The target was a cold shock domain-containing protein from Lachnospiraceae, possibly just one domain of it.

Target sequence: MSSLMDEYLSQDREWGVITRFDTTKGYGFIKSKKDGASYFVHKSQCRSGCPEYGYLVEFSVGINKKTGKEQAENIIVIETPPYRKRYR

Starting nanobody, numbered sequentially along the chain: QVQLVESGGGLVQPGGSLRLSCAASGFTLSNYHVAWFRQAPGKEREGVSWLFGIVGITTYVDSVKDRFTISRHNANNTVYLQMNMLKPEDTAIYYCAAVPPASYGRPRDRYVYWGQGTQVTVSS

Predicted structure:
């Protein structure tokens, strides 16, 4: 918990949009607003619960130790699509 | 002028409660991540709680979980830390920080703003 806060402050953060997230399989993808690339995200890196399509998130780019490929790490939701409250 | 001002600290007995305030002026806090940190004498600063972005997702260090609650009141441009069941080990100077999200401006324009701190002392 405290390492998450310290880690956040030391990281080079990017932001992007969740383009897919399969809650059953526990992974998805973020399209970065910095470079337009898509980054794999596993639920173990999601710090604010499972994200959904269209969520704006911030993240850092790291290397998956098992695959050697880039992935999104330390994902935090910063905005969700607008919710419209219906009058009753 | 941009500033954060903490208030609400003081002396309290173990088991007591305090509510800290972090009031922002010169910018709108609701767009920011807001964190509470604390520093006890002779120790490194440690994170206590975060309130993330407009969505307002909250996190807590394990030692304060279920005792402390962070909340944001946009009408006052203020974030609060409600501290219940206080213990002597919670004694520290408490600081708030406002951290712009990664979507804010250019990276070079992303500054972390810090308050000057407010003292919390838990002693019998």
């Amino acid at each position: 918990m405290s390492s998450l806060m310290d880690e956040y402050l030391s990281q080079d953060r990017e932001w992007g949009v969740i383009t897919r997230f399969d809650t059953t399989k526990g992974y998805g993808f973020i399209k970065s607003k910095k470079d337009g690339a898509s980054y794999f995200v596993h639920k173990s890196q999601c710090r604010s619960g499972c994200p959904e399509y269209g969520y704006l998130v911030e993240f850092s780019v790291g290397i998956n130790k098992k695959t050697g490929k880039e992935q999104a790490e330390n994902i935090i939701v910063i905005e969700t699509p607008p919710y419209r409250k219906r009058y009753r | 002028q941009v500033q954060l001002v903490e208030s609400g600290g003081g002396l309290v007995q173990p088991g007591g409660s305090l509510r800290l305030s972090c009031a922002a002026s010169g910018f709108t806090l609701s767009n920011y991540h807001v964190a509470w940190f604390r520093q006890a004498p002779g120790k490194e600063r440690e994170g206590v709680s975060w309130l993330f972005g407009i969505v307002g997702i909250t996190t807590y260090v394990d030692s304060v979980k279920d005792r402390f609650t962070i909340s944001r009141h946009n009408a006052n441009n203020t974030v609060y830390l409600q501290m219940n069941m206080l213990k002597p080990e919670d004694t520290a100077i408490y600081y708030c920080a406002a951290v712009p999200p990664a979507s804010y401006g250019r990276p070079r324009d992303r500054y972390v703003y810090w308050g000057q701190g407010t003292q919390v002392t838990v002693s019998s």

All structures and effects here were computed by comparing predicted interfaces, and none was measured.

The first design combined V55L in the nanobody's CDR2 with P101Y in CDR3. V55 had rested against target E79, and P101 against target I78. Computed binding went up sharply, making this the running best. L55 now lay against target V77, while Y101 stayed on I78. Binder I54 gained contacts with V77 and I78, including a backbone-to-backbone hydrogen bond to V77, and framework F37 left target L9. Better seating along this hydrophobic target strand probably helped, though neither edit was isolated.

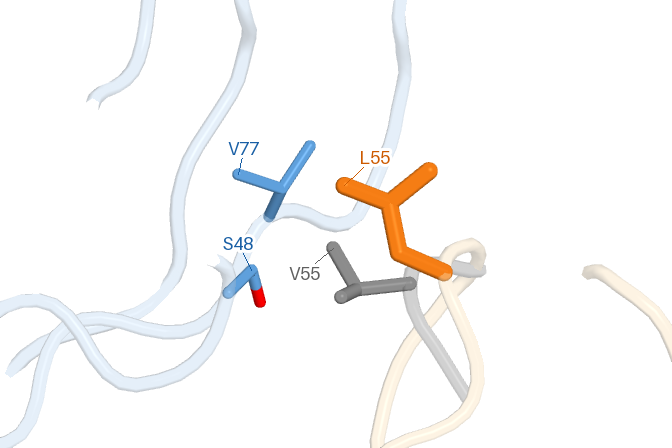
V55L near target S48 and V77, with the old binder laid onto the new pose, the old side chain gray, the new one orange and target residues blue. Only one of the repeated predictions is pictured each time, with dashes for its possible hydrogen bonds; the discussion ignores those that don't recur across predictions.

I54L and L55I then exchanged two CDR2 side chains. I54 had touched target V77, I78 and E79, and L55 had touched V77. The design ranked worse. I55 still reached V77, but L54 stopped packing against it, despite keeping the backbone bond. Leucine branches farther from the backbone than isoleucine and may have fitted the strand less snugly.

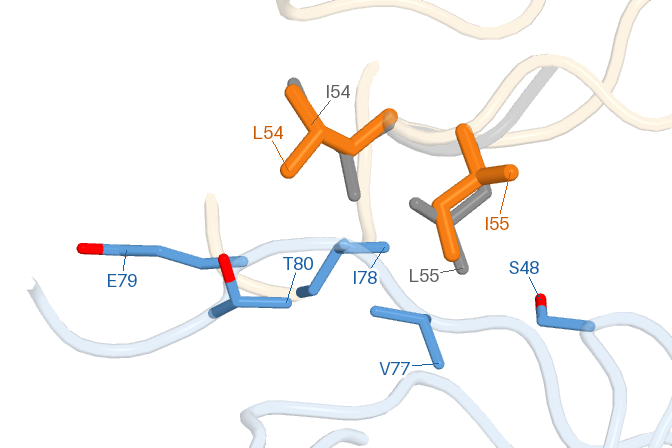
I54L and L55I beside target S48, V77, I78 and E79.

L55G removed the side chain that lay against target V77. The edit was predicted to be neutral, so leucine stayed. G55 only grazed target S48. Apparently the leucine's contact was dispensable, which hinted that Y101 had mattered more in the first design.

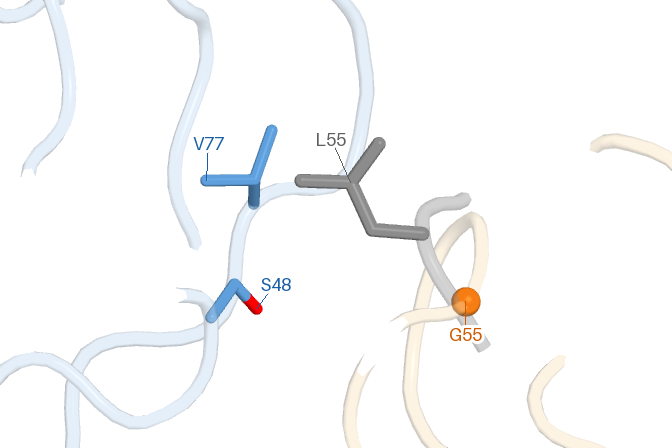
L55G beside target S48 and V77.

G53V added a side chain in CDR2, where glycine had just brushed target I76 and V77. Predicted affinity fell steeply, and no reliable binding pose emerged. Valine may have crowded the strand, or the loop may have needed a backbone shape that only glycine adopts easily.

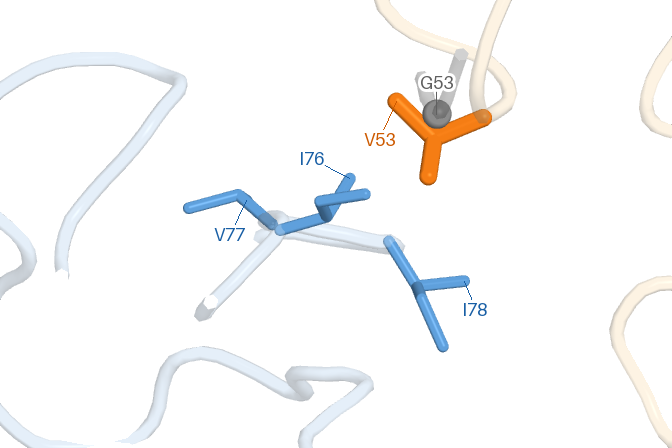
G53V near target I76, V77 and I78.

H33F in CDR1 was paired with S103Y in CDR3. H33 had hydrogen-bonded to target Y8 and E58, and S103 had sat against target W15. This design was far inferior by the score and could not be placed with confidence. Phenylalanine cannot make histidine's side-chain hydrogen bonds, a plausible cost, but the bulky tyrosine could also have contributed.

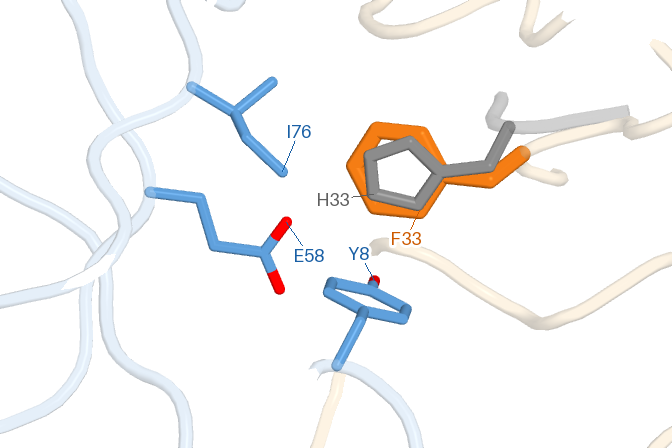
H33F among target Y8, E58 and I76.

I54V shortened the CDR2 residue that spanned target V77, I78 and E79. Computed binding was essentially unchanged, and isoleucine was retained. V54 lost E79 but kept the other two contacts and the backbone bond. Both residues are β-branched and favor extended backbones, which probably counted for more than reaching E79.

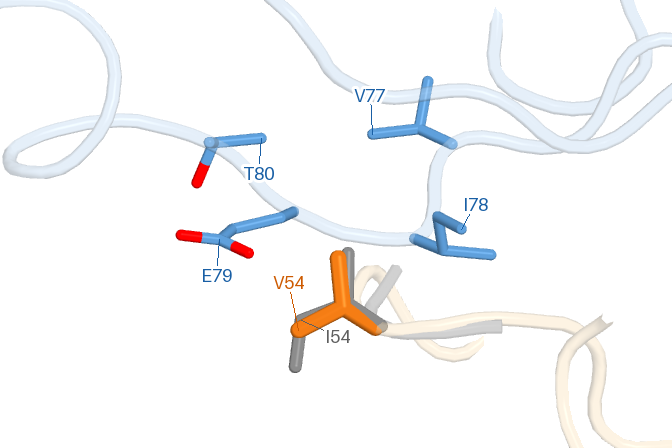
I54V alongside target V77, I78, E79 and T80.

In CDR3, P100E came with the reversion Y101P. P100 had made only glancing contact with target Y8 and E58, while Y101 had leaned on I78. Predicted affinity decreased. The new residues had the same partners, so the contacts did not explain the drop. An acid near E58 and the loss of the aromatic ring were both possible causes.

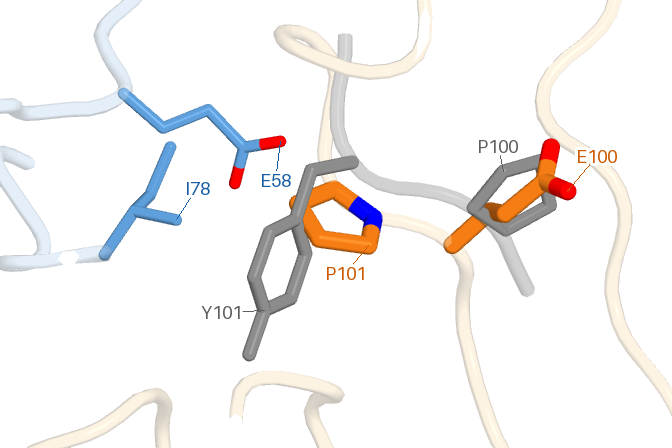
P100E and Y101P near target E58 and I78.

F52L and L55R both altered CDR2. F52 had bridged target L4 and Y8 on the helix and I76 on the strand, and L55 had lain against V77. The design ranked far worse. The pose shifted, with L52 keeping only I76 and binder A102 losing its packing against target E14 and E58. R55 hydrogen-bonded to target Y55 and the backbone of S48, evidently without compensating. Leucine may have been too small to link helix and strand.

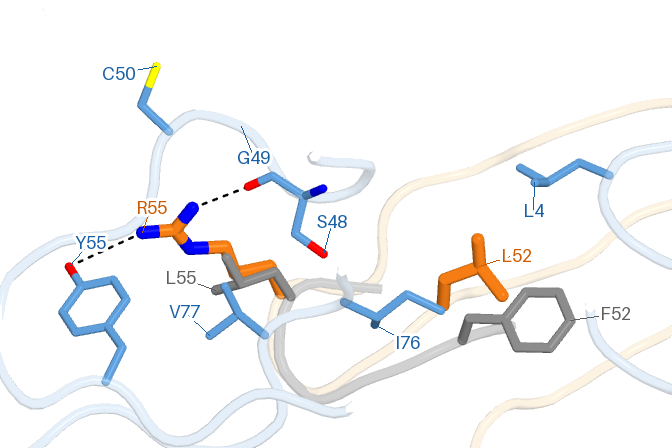
F52L and L55R with target L4, S48, Y55, I76 and V77.

G53N and S103Q introduced two amides, replacing the glycine beside target I76 and V77 and the serine on W15. The pair was predicted to be strongly deleterious, and no dependable pose was found. This fitted a need for glycine at 53, though glutamine's share was unknown.

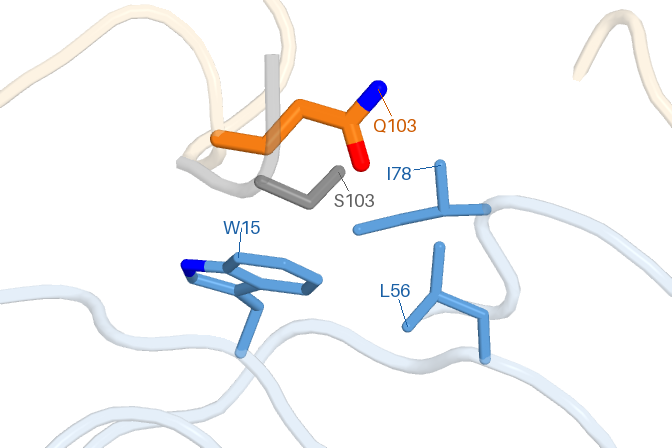
S103Q near target W15, L56 and I78.

G53Y and I54R put large side chains where G53 had skimmed target I76 and V77 and I54 had followed V77 through E79. Computed binding dropped heavily, again without a trustworthy pose. Every replacement of G53 had now ended this way, although only valine had been tested alone.

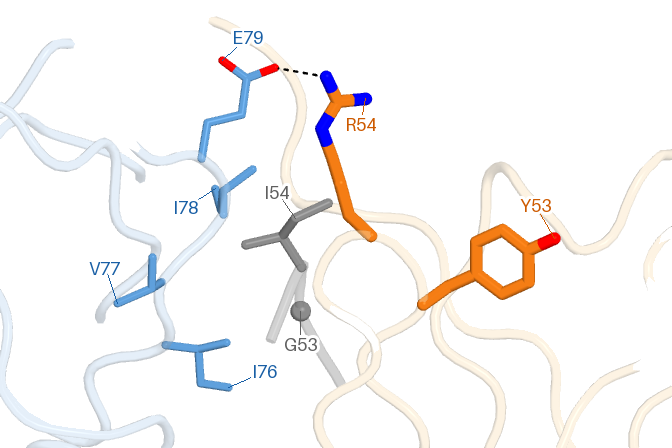
G53Y and I54R by target I76, V77, I78 and E79.

P107S changed a CDR3 proline that had no stable contact with the target. The design was superior by the score and became the running best. S107 hydrogen-bonded to the backbone of target R13. Loop backbones often expose polar groups that a small hydroxyl can satisfy, and removing proline may also have let CDR3 settle closer.

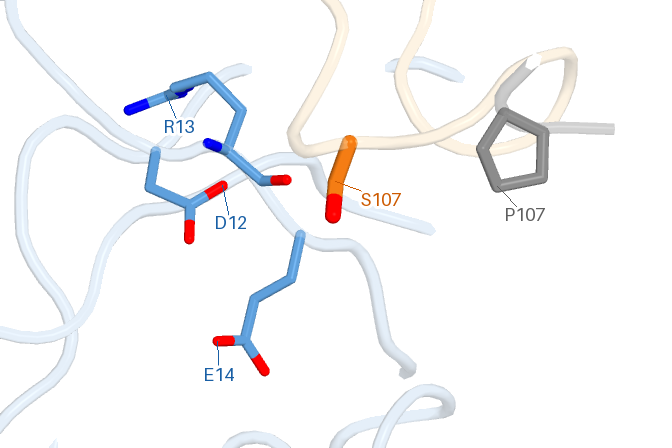
P107S near target D12, R13 and E14, with the old binder laid onto the new pose.

I54R was then tried alone, replacing the isoleucine that packed along target V77 to E79 and bonded to V77's backbone. Predicted affinity decreased greatly. R54 formed a salt bridge with E79, but its backbone bond moved to I78 and the pose shifted. Binder F52 lost target L4 and Y8, and H33 stopped packing against E58. The charge pair apparently could not make up for the altered strand pairing and lost hydrophobic contact.

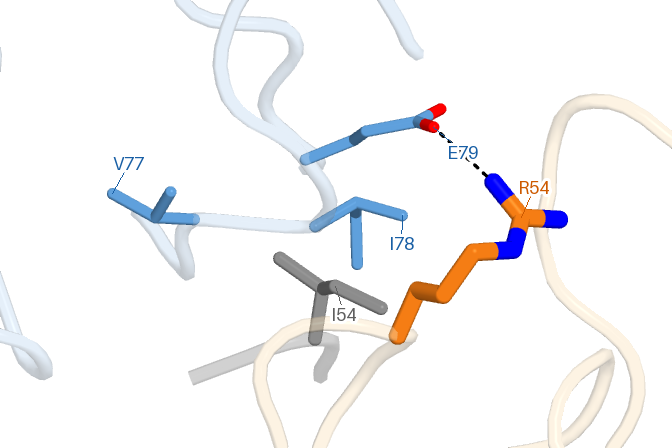
I54R beside target V77, I78 and E79.

I54L returned with S107A, changing the isoleucine on target V77 to E79 and the serine bonded to R13's backbone. The design ranked below the running best. L54 again lost its packing against V77, and A107, lacking a hydroxyl, held no lasting contact. Either loss could have been responsible.

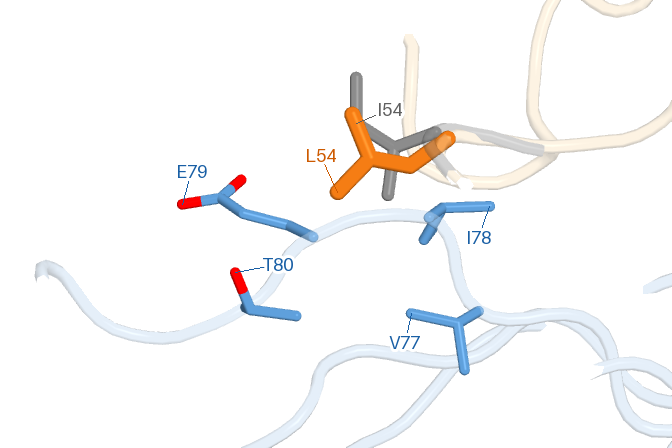
I54L alongside target V77, I78, E79 and T80.

F52E put an acid in place of the CDR2 ring that touched target L4, Y8 and I76. It was predicted to be highly deleterious, and the complex had no confident arrangement. Burying a charge in this largely hydrophobic patch would be costly, and glutamate, like leucine earlier, lacked the ring's broad surface.

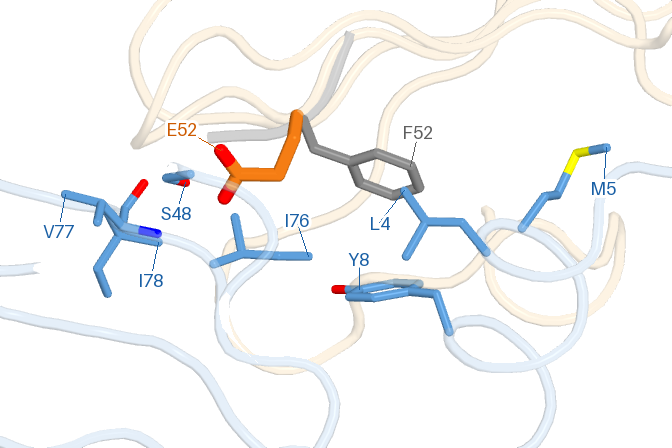
F52E laid onto the earlier design's pose, near target L4, M5, Y8 and I76.

I54R was next combined with S103Y, at the residues touching target V77 to E79 and W15, respectively. Computed binding went far down. R54 repeated its salt bridge to E79 and its displaced backbone bond, while Y103 stayed on W15. Arginine alone had already done similar damage, so this said little against tyrosine. The survival of a pose with Y103 did cast more suspicion on H33F in the earlier pair.

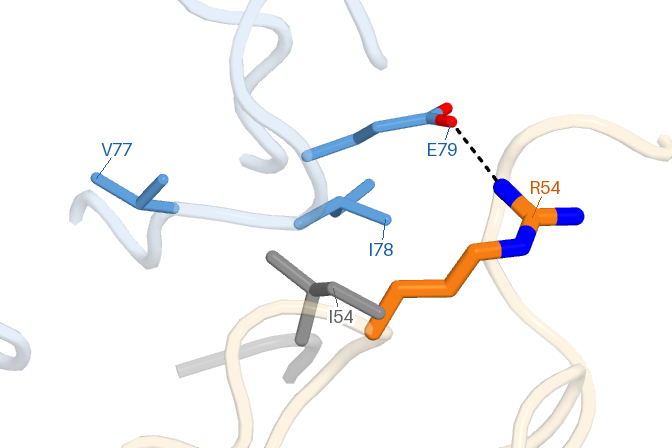
I54R, from the design with S103Y, beside target V77, I78 and E79.

I57F in CDR2 and A102W in CDR3 added two aromatics. I57 had touched target R47 and S48. A102 had contacted R13, E14, W15 and E58, with a backbone hydrogen bond to E58. Predicted affinity increased, and both edits entered the running best. F57 kept only R47 and W102 only W15, but the pose shifted. Binder S30 and N31 gained hydrogen bonds to target R84 and F52 reached M5, while H33 lost Y8 and W50 lost L9. Rings suit both arginine and tryptophan neighbors, though the gain may have come from the wider rearrangement and could not be assigned to either edit.

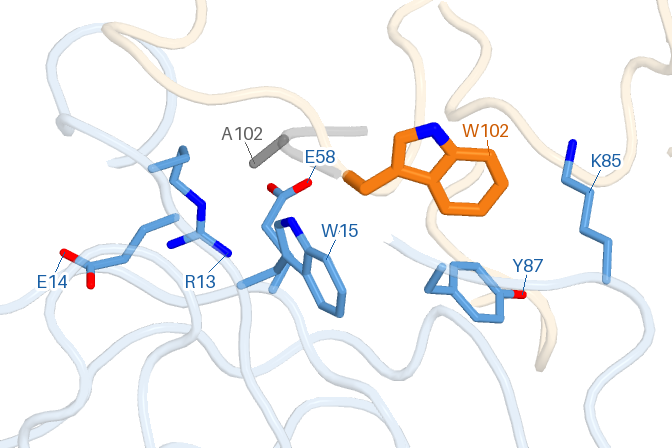
A102W near target R13, E14, W15 and E58.

Y104L and S107R both changed CDR3. In the new pose, Y104 had packed against target E14, W15 and K34 and hydrogen-bonded to W15. S107 had nestled against Y8 and L9, bonding to the backbones of Y8 and Q11. The design was much inferior by the score. L104 made no persistent contact, and R107 bonded only to the backbone of target S10. The binder shifted, losing its bonds to R84 and the one between its G105 and target R13. The loop probably depended on a polar ring at 104, a small residue at 107, or both.

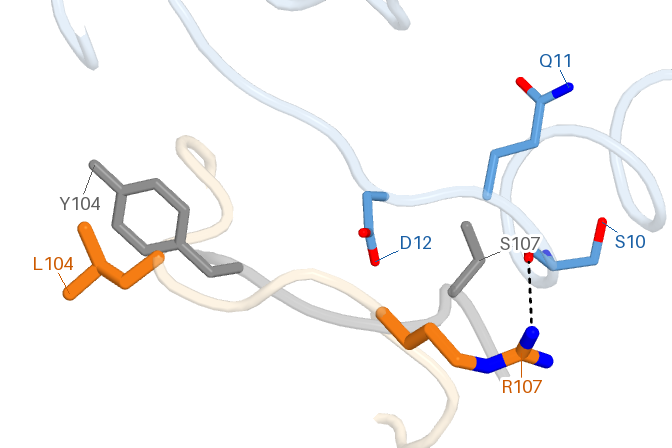
Y104L and S107R with target S10, Q11 and D12, the old binder laid onto the new pose.

G105N and R108K replaced CDR3 residues that had made backbone-to-backbone bonds with target R13 and L9, respectively. R108 had also packed against L9. The design ranked far worse. Neither new residue held on to the target, and the R84 bonds disappeared as the pose moved, although binder W102 gained contact with E58. Side chains can influence backbone bonds through loop shape, so losing glycine's flexibility or arginine's packing may have dislodged this stretch.

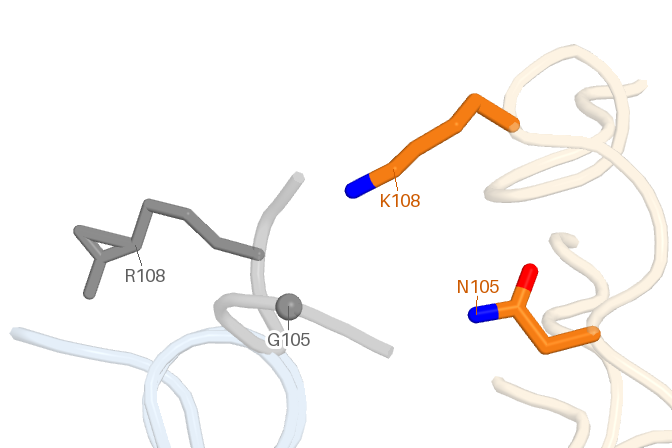
G105N and R108K with the old binder laid onto the new pose and no target residue close enough to draw.

The best design overall carried V55L, I57F, P101Y, A102W and P107S. It ranked far better than the start and had a confidently predicted interface.

Final sequence: QVQLVESGGGLVQPGGSLRLSCAASGFTLSNYHVAWFRQAPGKEREGVSWLFGILGFTTYVDSVKDRFTISRHNANNTVYLQMNMLKPEDTAIYYCAAVPYWSYGRSRDRYVYWGQGTQVTVSS

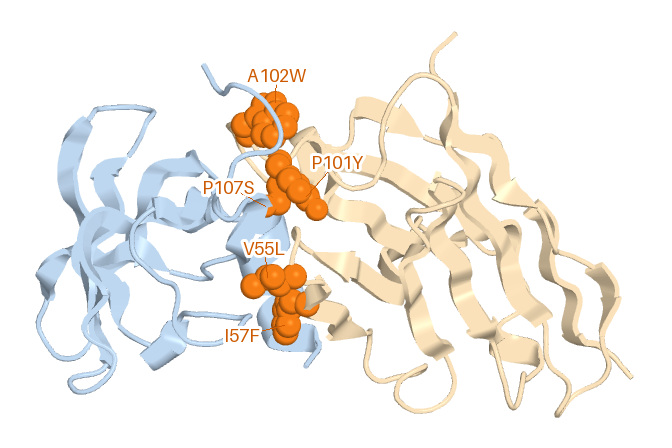
The whole final complex, with the target pale blue, the binder pale orange and side chains that differ from the start as orange spheres.

For this target, the predictions favored a hydrophobic CDR2 laid along the I76 to I78 strand. That meant phenylalanine at binder 52 to bridge to the helix, glycine at 53, and isoleucine or valine at 54, paired with the backbone of V77. Position 55 tolerated leucine or glycine. Aromatics at 57, 101 and 102 suited target R47, I78 and W15, although each arrived with another edit.

The polar contacts worth preserving were binder H33 and R110 with target E58, S30 and N31 with R84, and Y104 with W15. The predictions also favored keeping G105, S107 and R108, which held CDR3 against the target backbone between Y8 and R13. They disfavored any side chain tried at 53, an acid at 52, and arginine at 54 even with its salt bridge. Leucine at 52 or 54 and phenylalanine at 33 also looked best avoided, though that evidence came only from paired edits.